Mutations at the interface of a nanobody and a transposase DDE domain-containing protein

The target is the transposase IS204/IS1001/IS1096/IS1165 DDE domain-containing protein from Gammaproteobacteria.

Target sequence: MNGTMTSDQAIACLNLALERNKQLFSDAYHLSHAALDLLDQPNMDAEKFTQYQRKRRQADLKYLEAIEHLRLIMAEYPVHLFSAQNSIHEPQGCRIDRSGKHA

Starting nanobody, numbered sequentially along the chain: QWQLVESGGGLVQAGGSLRLSCTASGFISGIIFLGWYRQTAGNEREWVALITRNGGTVYADSVKGRFTISRDNAKNTVYLQMNSLKPEDTAVYYCTAEMSNPRTLVMIEYWGQGTPVTVSS

Backbone model:
């Protein structure tokens, strides 16, 4: 096993996974904001409230996805790598993608 | 720390009226909406009447025109005035508050313990 190459590859994969995770949280935030915009409409009625509920469910599911993805990242990488910062090429074949499934 | 406490349920004859109250203990901020759901035996909870953070009211079709939701901010209390009650309105009525975390916009639902309403024919 090449320890130096493995460590640099691990940092690159971790950074990519964290960037994907950041996008998941951003998506959840924007969905939640969109749901609140629906609720803030004038002349609220049952149909508009139903639209709010559907959008709210989408936001909540995305948030749970982001949380689960973060949990998998933290389970797959040693804690000391979270403080490392290096210049990184685009890695291939990382274990965790943005969906939270192994590649 | 806060909780929702319902009161005003009971037994009433068809055509009668009841007023449900729900009081929040503690400080309330971040409320998205307040309101009432109900649950009959063997069924999921269904929304009945809600007040949104902008003061809009919305009613389920089955209660529109008969039920009125209102809020007294000074008392941290929401009310459901139920008129022209029918046996089909028999259910456990739950007060609910939906709130958001201001940083993440993650929603938190609070529920009361439920107050039974029985409408006899």
């Amino acid at each position: 096993m090449n320890g130096t190459m493995t460590s640099d590859q691990a940092i690159a994969c971790l950074n990519l996974a964290l960037e994907r995770n950041k996008q998941l949280f951003s998506d959840a935030y924007h969905l939640s904001h969109a749901a609140l915009d629906l609720l803030d409409q004038p002349n609220m009625d049952a149909e508009k409230f139903t639209q709010y509920q559907r959008k709210r469910r989408q936001a909540d599911l995305k948030y749970l996805e982001a949380i689960e993805h973060l949990r998998l990242i933290m389970a797959e990488y040693p804690v000391h790598l979270f403080s490392a910062q290096n210049s990184i090429h685009e890695p291939q074949g990382c274990r965790i993608d943005r969906s939270g499934k192994h590649a | 720390q806060w909780q929702l406490v319902e009161s005003g349920g009971g037994l009433v004859q068809a055509g009668g009226s009841l007023r449900l109250s729900c009081t929040a203990s503690g400080f309330i901020s971040g409320i998205i909406f307040l309101g009432w759901y109900r649950q009959t035996a063997g069924n999921e909870r269904e929304w009945v009447a809600l007040i949104t953070r902008n003061g809009g009211t919305v009613y389920a079709d089955s209660v529109k025109g008969r039920f009125t939701i209102s809020r007294d901010n000074a008392k941290n209390t929401v009310y459901l005035q139920m008129n022209s009650l029918k046996p089909e309105d028999t259910a456990v009525y739950y007060c609910t508050a939906e709130m958001s975390n201001p940083r993440t916009l993650v929603m938190i639902e609070y529920w009361g313990q439920g107050t039974p309403v029985t409408v006899s024919s």

All structures and outcomes described here are computational predictions, not measurements.

1. Arg53Asp/Asn54Arg alters two neighbours in the binder's CDR2 that both engage target Asp40, Arg53 through a salt bridge and Asn54 through a hydrogen bond. Predicted binding drops, and the starting design remains the reference. The variant cannot be placed reliably on the target, so its contacts are unknown. An aspartate at position 53 could repel Asp40, but the two mutations cannot be judged separately here.

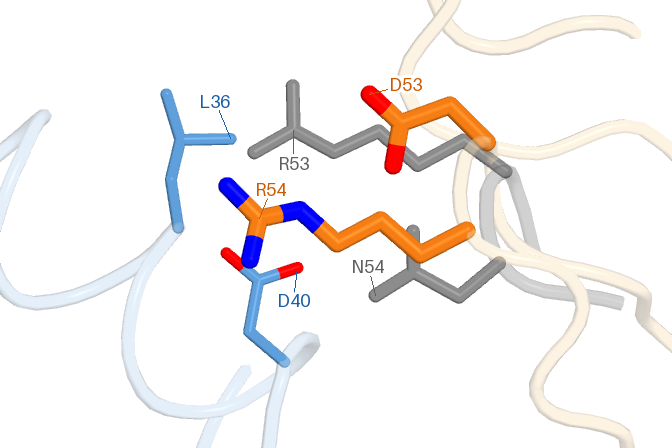
Arg53Asp/Asn54Arg is shown with target Leu36 and Asp40, with old side chains in gray, new ones in orange and target residues in blue. Throughout, dashed lines are the polar contacts of just the one model drawn; the text follows the consensus of the predictions, so the two can differ.

2. Asn54Lys replaces the CDR2 amide that hydrogen-bonds to target Asp40 with a long, positively charged side chain. On the predictions, the binder may well hold the target just as before, and the mutation is not kept. Lys54 rests against Asp40 without forming a salt bridge, apparently exchanging one modest contact for another.

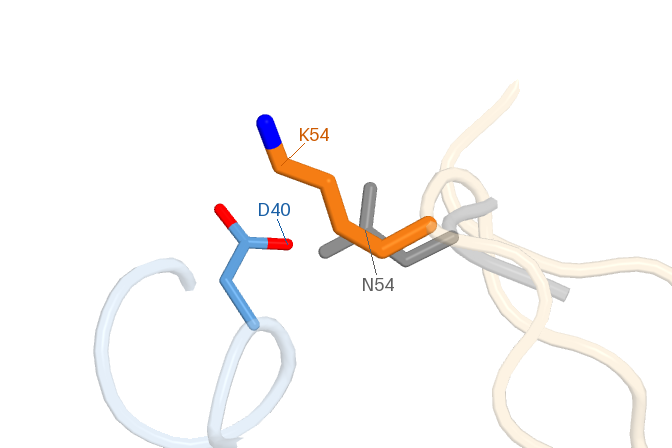
Asn54Lys is shown with target Asp40.

3. Leu50Trp/Arg53Lys changes the CDR2 leucine that lies against target Phe49 and the arginine paired with target Asp40. Compared with the reference, the variant ranks lower for predicted binding and is set aside. No dependable model of the complex emerges. Tryptophan may crowd Phe49, or lysine may pair with the carboxylate less well than arginine does, but there are no contacts to test either idea.

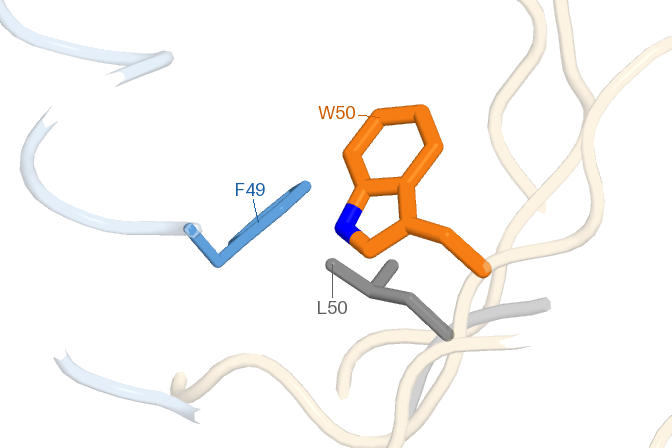
Leu50Trp is shown with target Phe49.

4. Glu109Asp shortens by one methylene a CDR3 side chain that has no consistent contact with the target. Computed binding rises, and the variant becomes the reference. Asp109 forms a salt bridge with target Arg56. Elsewhere, binder Asn54 gains a hydrogen bond to the backbone of target Asp40, while binder Glu98 and Met107 settle against target Tyr52 and Ser32, respectively. Since the charge is unchanged, the gain probably comes from geometry, with the shorter side chain holding its polar end where Arg56 can meet it.

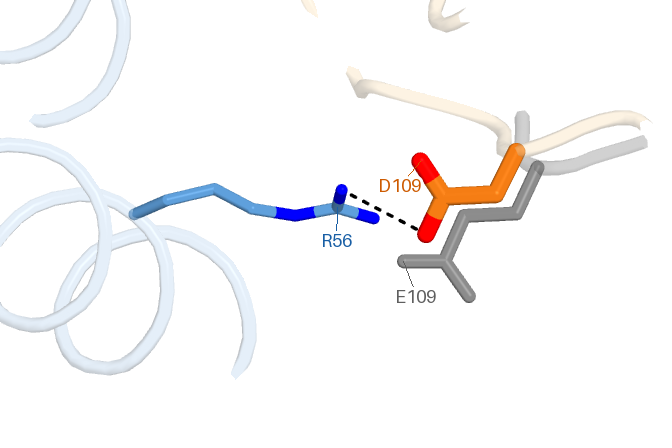
Glu109Asp is shown with target Arg56.

5. Val58Thr puts a hydroxyl in place of a methyl group in CDR2, where the valine touches Met44 and Asp45 in a target loop. The binder may well bind far less avidly, according to the model, and valine is retained. Thr58 touches only Met44, and binder Met107 loses its contact with target Tyr52. Threonine and valine are nearly the same shape, which suggests that polarity is the difficulty: a hydroxyl is costly to remove from water unless it finds a hydrogen-bond partner.

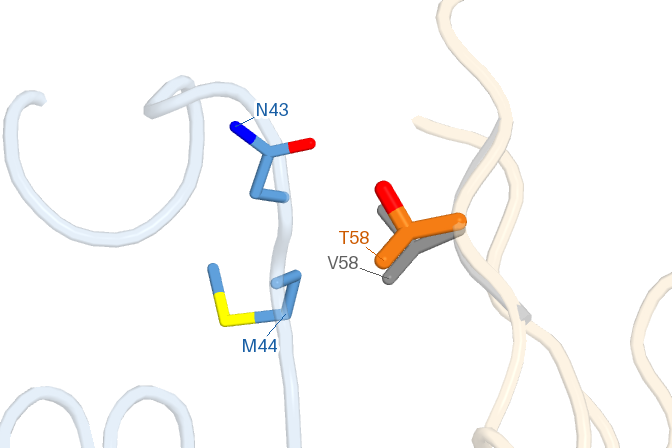
Val58Thr is shown with target Asn43 and Met44, with the old binder superimposed on the new pose.

6. Phe33Leu exchanges an aromatic ring in CDR1, in contact with target Leu39, Phe49 and Tyr52, for a smaller aliphatic group. Set against the reference, this variant ranks higher for predicted binding and takes its place. Leu33 keeps only the contact with Phe49, and binder Glu98 no longer packs against Tyr52. These losses do not explain the improvement, although leucine may fit with less strain beside the target's aromatic rings.

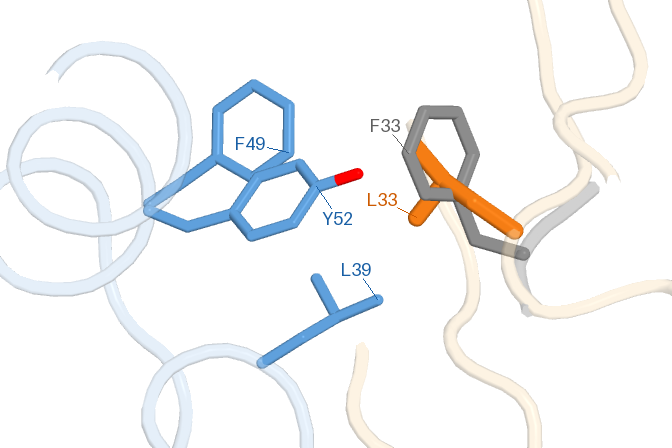
Phe33Leu is shown with target Leu39, Phe49 and Tyr52.

7. Ser100Val/Met107Ile changes two CDR3 residues. Ser100 touches target Leu36, while Met107 lies against target Ser32, Tyr52 and Arg56 and makes a backbone hydrogen bond to Arg56. Modelled binding rises, and both mutations pass into the reference. Val100 only grazes Leu36, whereas Ile107 packs against Leu36 and Arg56 and preserves the hydrogen bond. Binder Leu105 also regains a backbone hydrogen bond to Ser32 that the starting design has. The two β-branched residues may steady the loop against the target helix, but neither can be credited alone.

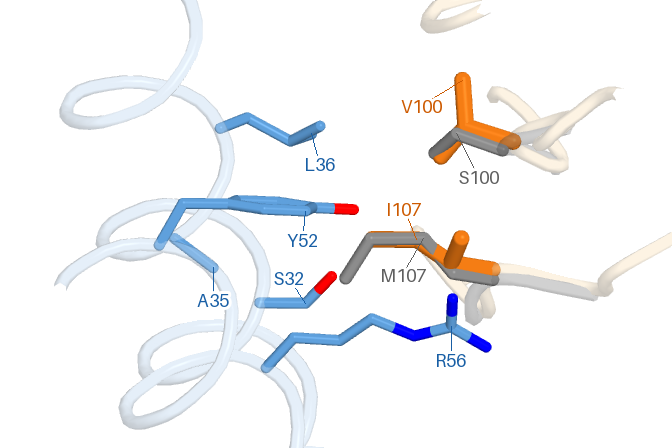
Ser100Val/Met107Ile is shown with target Ser32, Ala35, Leu36, Tyr52 and Arg56.

8. Asn54Arg, now made alone, replaces the CDR2 residue that hydrogen-bonds to the backbone of target Asp40. The binder is expected to bind much as before, so the reference stands. Arg54 lies against Asp40 and forms a salt bridge with it, which perhaps adds little because binder Arg53 already pairs with that charge. This tolerance points to Arg53Asp as the likelier cause of the loss in variant 1, although the surrounding sequence now differs.

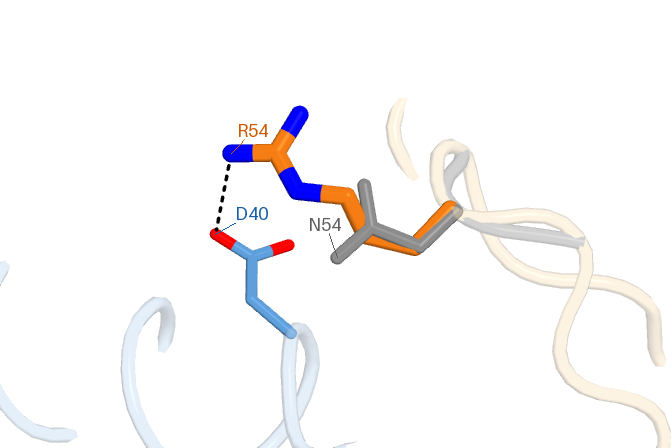
Asn54Arg is shown with target Asp40.

9. Val58Ile adds one carbon to the CDR2 side chain that, in the current reference, touches target Met44, Asp45 and Ala46. The variant ranks about level with the reference for predicted binding and is not adopted. Ile58 keeps Met44 and Asp45 and reaches target Phe49 instead of Ala46, while binder Thr52 loses contact with Met44. Taken with Val58Thr, this suggests that nonpolar character matters more here than exact size.

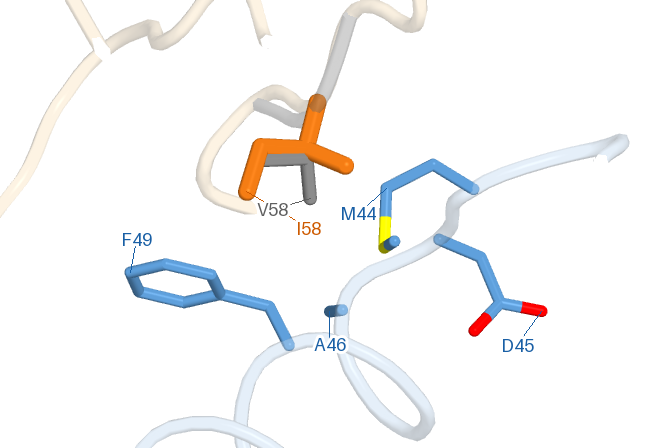
Val58Ile is shown with target Met44, Asp45, Ala46 and Phe49.

10. Ile108Thr places a smaller, polar residue at a CDR3 position that only brushes target Arg56. Predicted binding stays about level, and isoleucine is kept. Thr108 has equally little contact with Arg56. A hydroxyl is probably harmless here, in contrast to position 58, because the side chain lies at the margin of the interface.

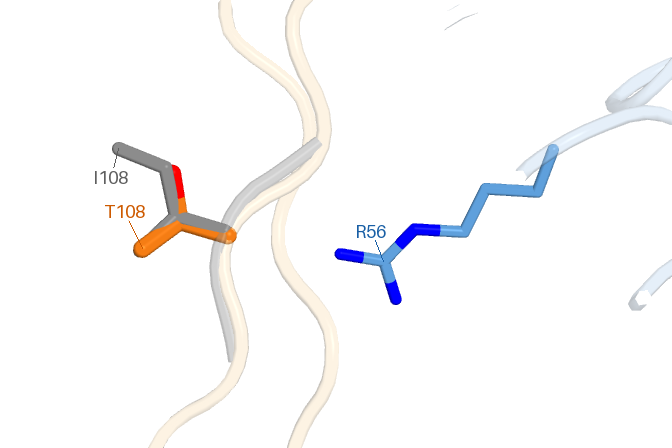
Ile108Thr is shown with target Arg56.

11. Asp109Arg reverses the charge of the CDR3 residue that forms a salt bridge with target Arg56. By the computed result, the binder may well hold the target less avidly, and aspartate stays. Arg109 brings its positive charge close to that of Arg56, so the likely cause is an attraction replaced by a repulsion.

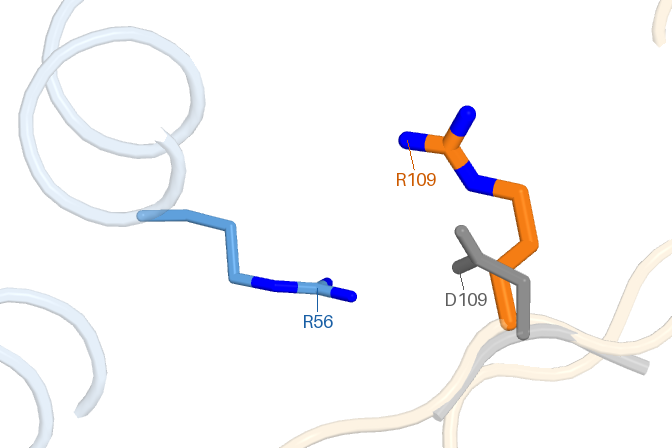
Asp109Arg is shown with target Arg56.

12. Thr52Lys/Asp109Leu alters a CDR2 threonine that touches target Leu39 and Met44, together with the CDR3 aspartate paired with target Arg56. The variant ranks far below the reference for predicted binding and is discarded. Lys52 still touches Leu39 and hydrogen-bonds to the target backbone at Leu39 and Gln41, while Leu109 scarcely reaches Arg56. Binder Tyr37 gains a hydrogen bond to target Gln53. However, binder Ile32 parts from target Leu36, and binder Arg53 and Asn54 both lose their bonds to target Asp40. The long lysine may displace CDR2 while the leucine removes a polar partner from Arg56, though the share of each is unresolved. New hydrogen bonds need not compensate for the contacts lost around them.

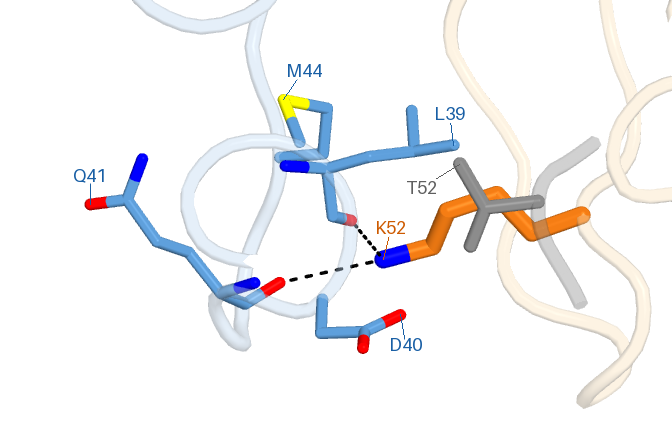
Thr52Lys is shown with target Leu39, Asp40, Gln41 and Met44.

13. Val106Arg introduces a long, positively charged side chain where CDR3 rests on target Tyr63. The binder is predicted to bind about as well as before, and valine is retained. Arg106 maintains the contact with Tyr63 and adds a salt bridge to target Asp60. The cost of desolvating and ordering a flexible arginine may cancel what the new pair offers.

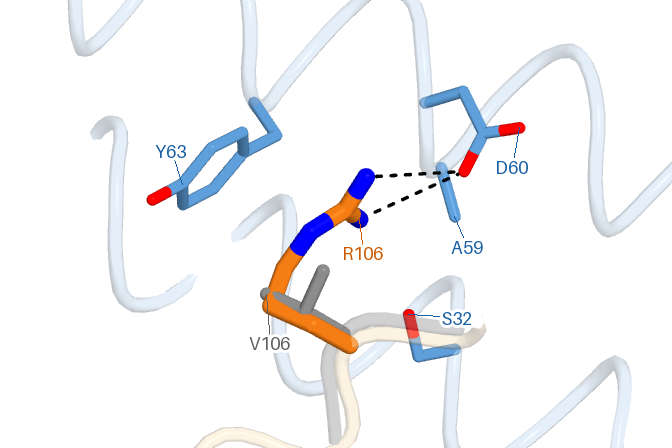
Val106Arg is shown with target Ser32, Ala59, Asp60 and Tyr63.

14. Asn54His puts an imidazole at the CDR2 position that hydrogen-bonds to the backbone of target Asp40. In modelled binding, the variant ranks about equally with the reference, which is unchanged. His54 packs against Asp40 and hydrogen-bonds to it. With asparagine, lysine, arginine and histidine all faring alike, this position seems to accept several ways of meeting the same aspartate.

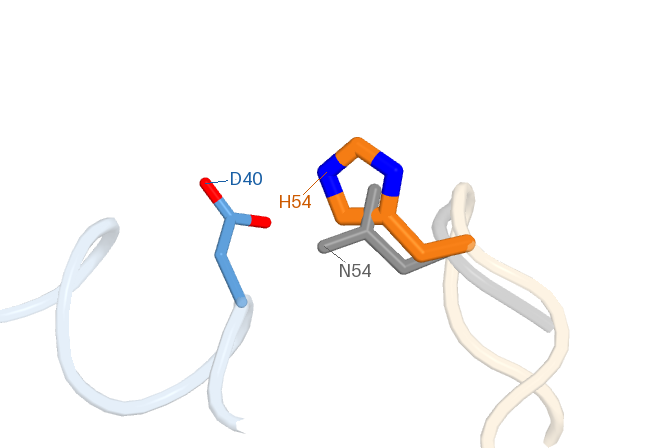
Asn54His is shown with target Asp40.

15. Val106Glu/Ile108Tyr changes the CDR3 valine that lies on target Tyr63 and the isoleucine that skims target Arg56. Computed binding holds roughly steady, and neither mutation is carried forward. Glu106 still rests on Tyr63, and Tyr108 hardly engages Arg56. Binder Asn54 gains packing against target Asp40, and binder Thr104 gains a backbone hydrogen bond to Tyr63. Position 106 thus accommodates either charge, perhaps because the nonpolar part of each side chain is enough to meet the tyrosine.

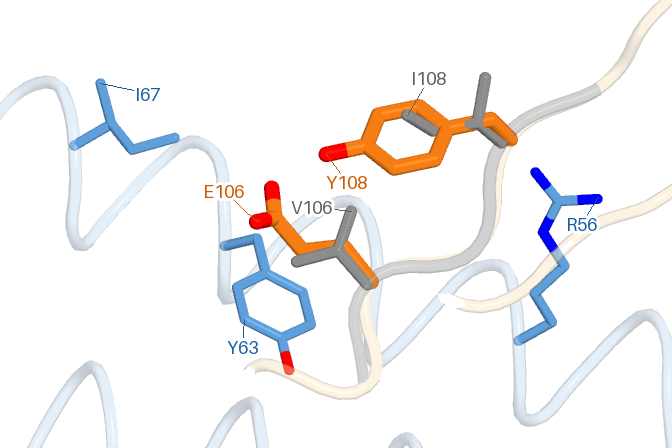
Val106Glu/Ile108Tyr is shown with target Arg56, Tyr63 and Ile67.

16. Glu98Trp substitutes a large aromatic group for the CDR3 carboxylate that hydrogen-bonds to target Tyr52 and forms a salt bridge with target Arg56. The prediction is that the binder may well bind far less avidly, so glutamate stays. Trp98 packs against target Phe49 and Tyr52 but makes neither polar interaction. Binder Leu33 also loses Phe49, and binder Thr52 loses target Met44. The indole appears both to sacrifice well-matched polar contacts and to disturb the existing packing.

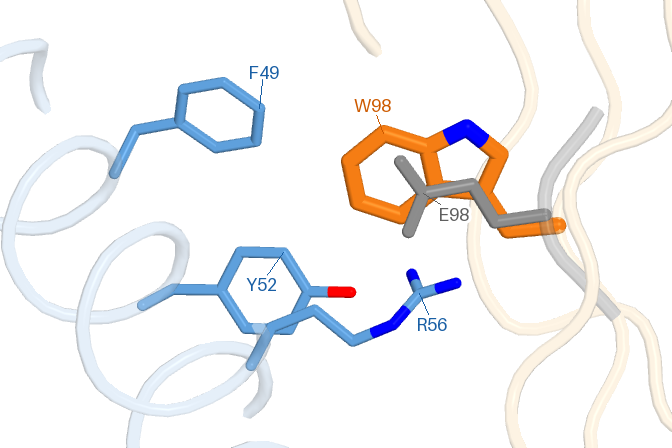
Glu98Trp is shown with target Phe49, Tyr52 and Arg56.

17. Asp109Thr replaces the CDR3 aspartate paired with target Arg56 by a short, neutral, polar residue. Compared with the reference, the variant ranks about the same for predicted binding and is not taken up. Thr109 makes a hydrogen bond to Arg56 in place of the salt bridge. A negative charge therefore seems dispensable here, provided that a short side chain presents an acceptor to the arginine. This reading also fits the advantage of aspartate over glutamate.

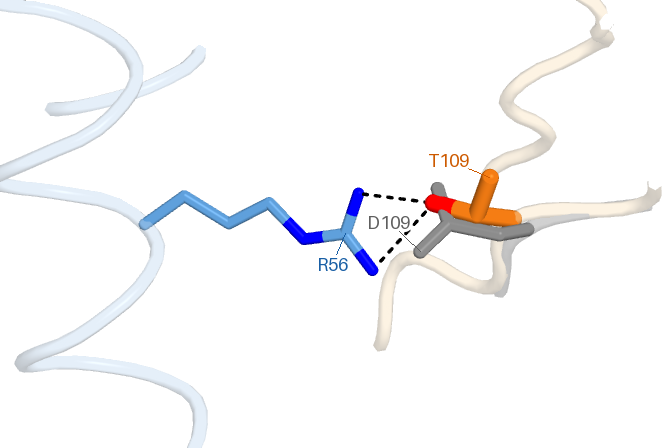
Asp109Thr is shown with target Arg56.

18. Arg103Leu removes a positive charge from a CDR3 position in only glancing contact with target Tyr29. Predicted binding stays about level, and arginine is kept. Leu103 has just as little to do with Tyr29, so this side chain probably contributes little to recognition.

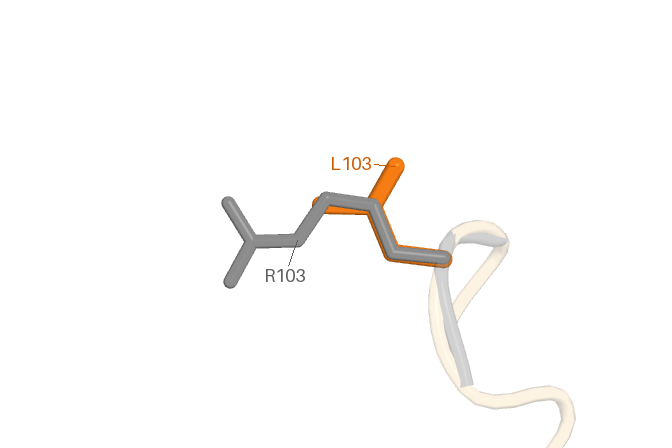
Arg103Leu is shown with no target residue near enough to be drawn.

The best design overall is variant 7, which carries Phe33Leu/Ser100Val/Met107Ile/Glu109Asp. It ranks far above the starting nanobody for predicted binding, and its interface is modelled with confidence.

Final sequence: QWQLVESGGGLVQAGGSLRLSCTASGFISGIILLGWYRQTAGNEREWVALITRNGGTVYADSVKGRFTISRDNAKNTVYLQMNSLKPEDTAVYYCTAEMVNPRTLVIIDYWGQGTPVTVSS

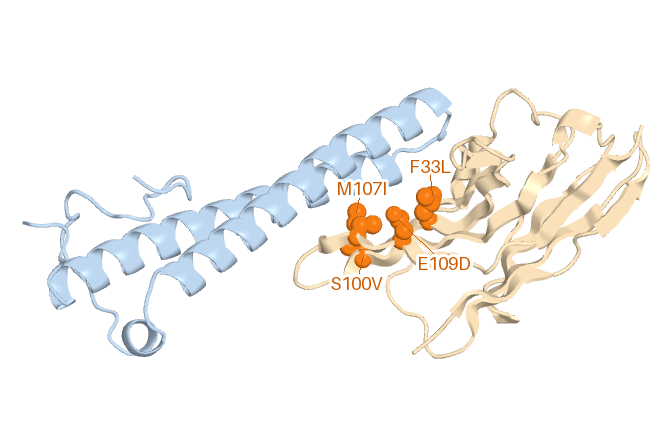
The whole final complex is shown with the target in pale blue, the binder in pale orange and the side chains that differ from the start as orange spheres.

The predictions favor a binder that meets two charged residues of this target, Arg56 and Asp40, with complementary polar groups. Arg56 is best served by binder Glu98, which also hydrogen-bonds to target Tyr52, by a short acceptor such as aspartate or threonine at position 109, and by the backbone at position 107. Asp40 pairs with binder Arg53, supported by any of several polar or basic residues at position 54.

For the target's nonpolar surface, the predictions mostly favor aliphatic side chains of moderate size. Binder Leu33 and Leu50 join framework Trp47 around target Phe49, and valine or isoleucine at position 58 lies on the target loop at Met44, which the compact binder Thr52 also touches. Binder Ile32, Leu105 and Ile107 gather around target Leu36, with Ile107 favored in combination with Val100. Binder positions 103, 106 and 108 tolerate the substitutions tried, without gain.

The changes to avoid, on these predictions, are a polar threonine at position 58, a bulky aromatic at 98 and a positive charge at 109. Long or bulky residues at 50 and 52, replacement of Arg53 and leucine at 109 are also suspect, although the evidence against them comes only from paired mutations.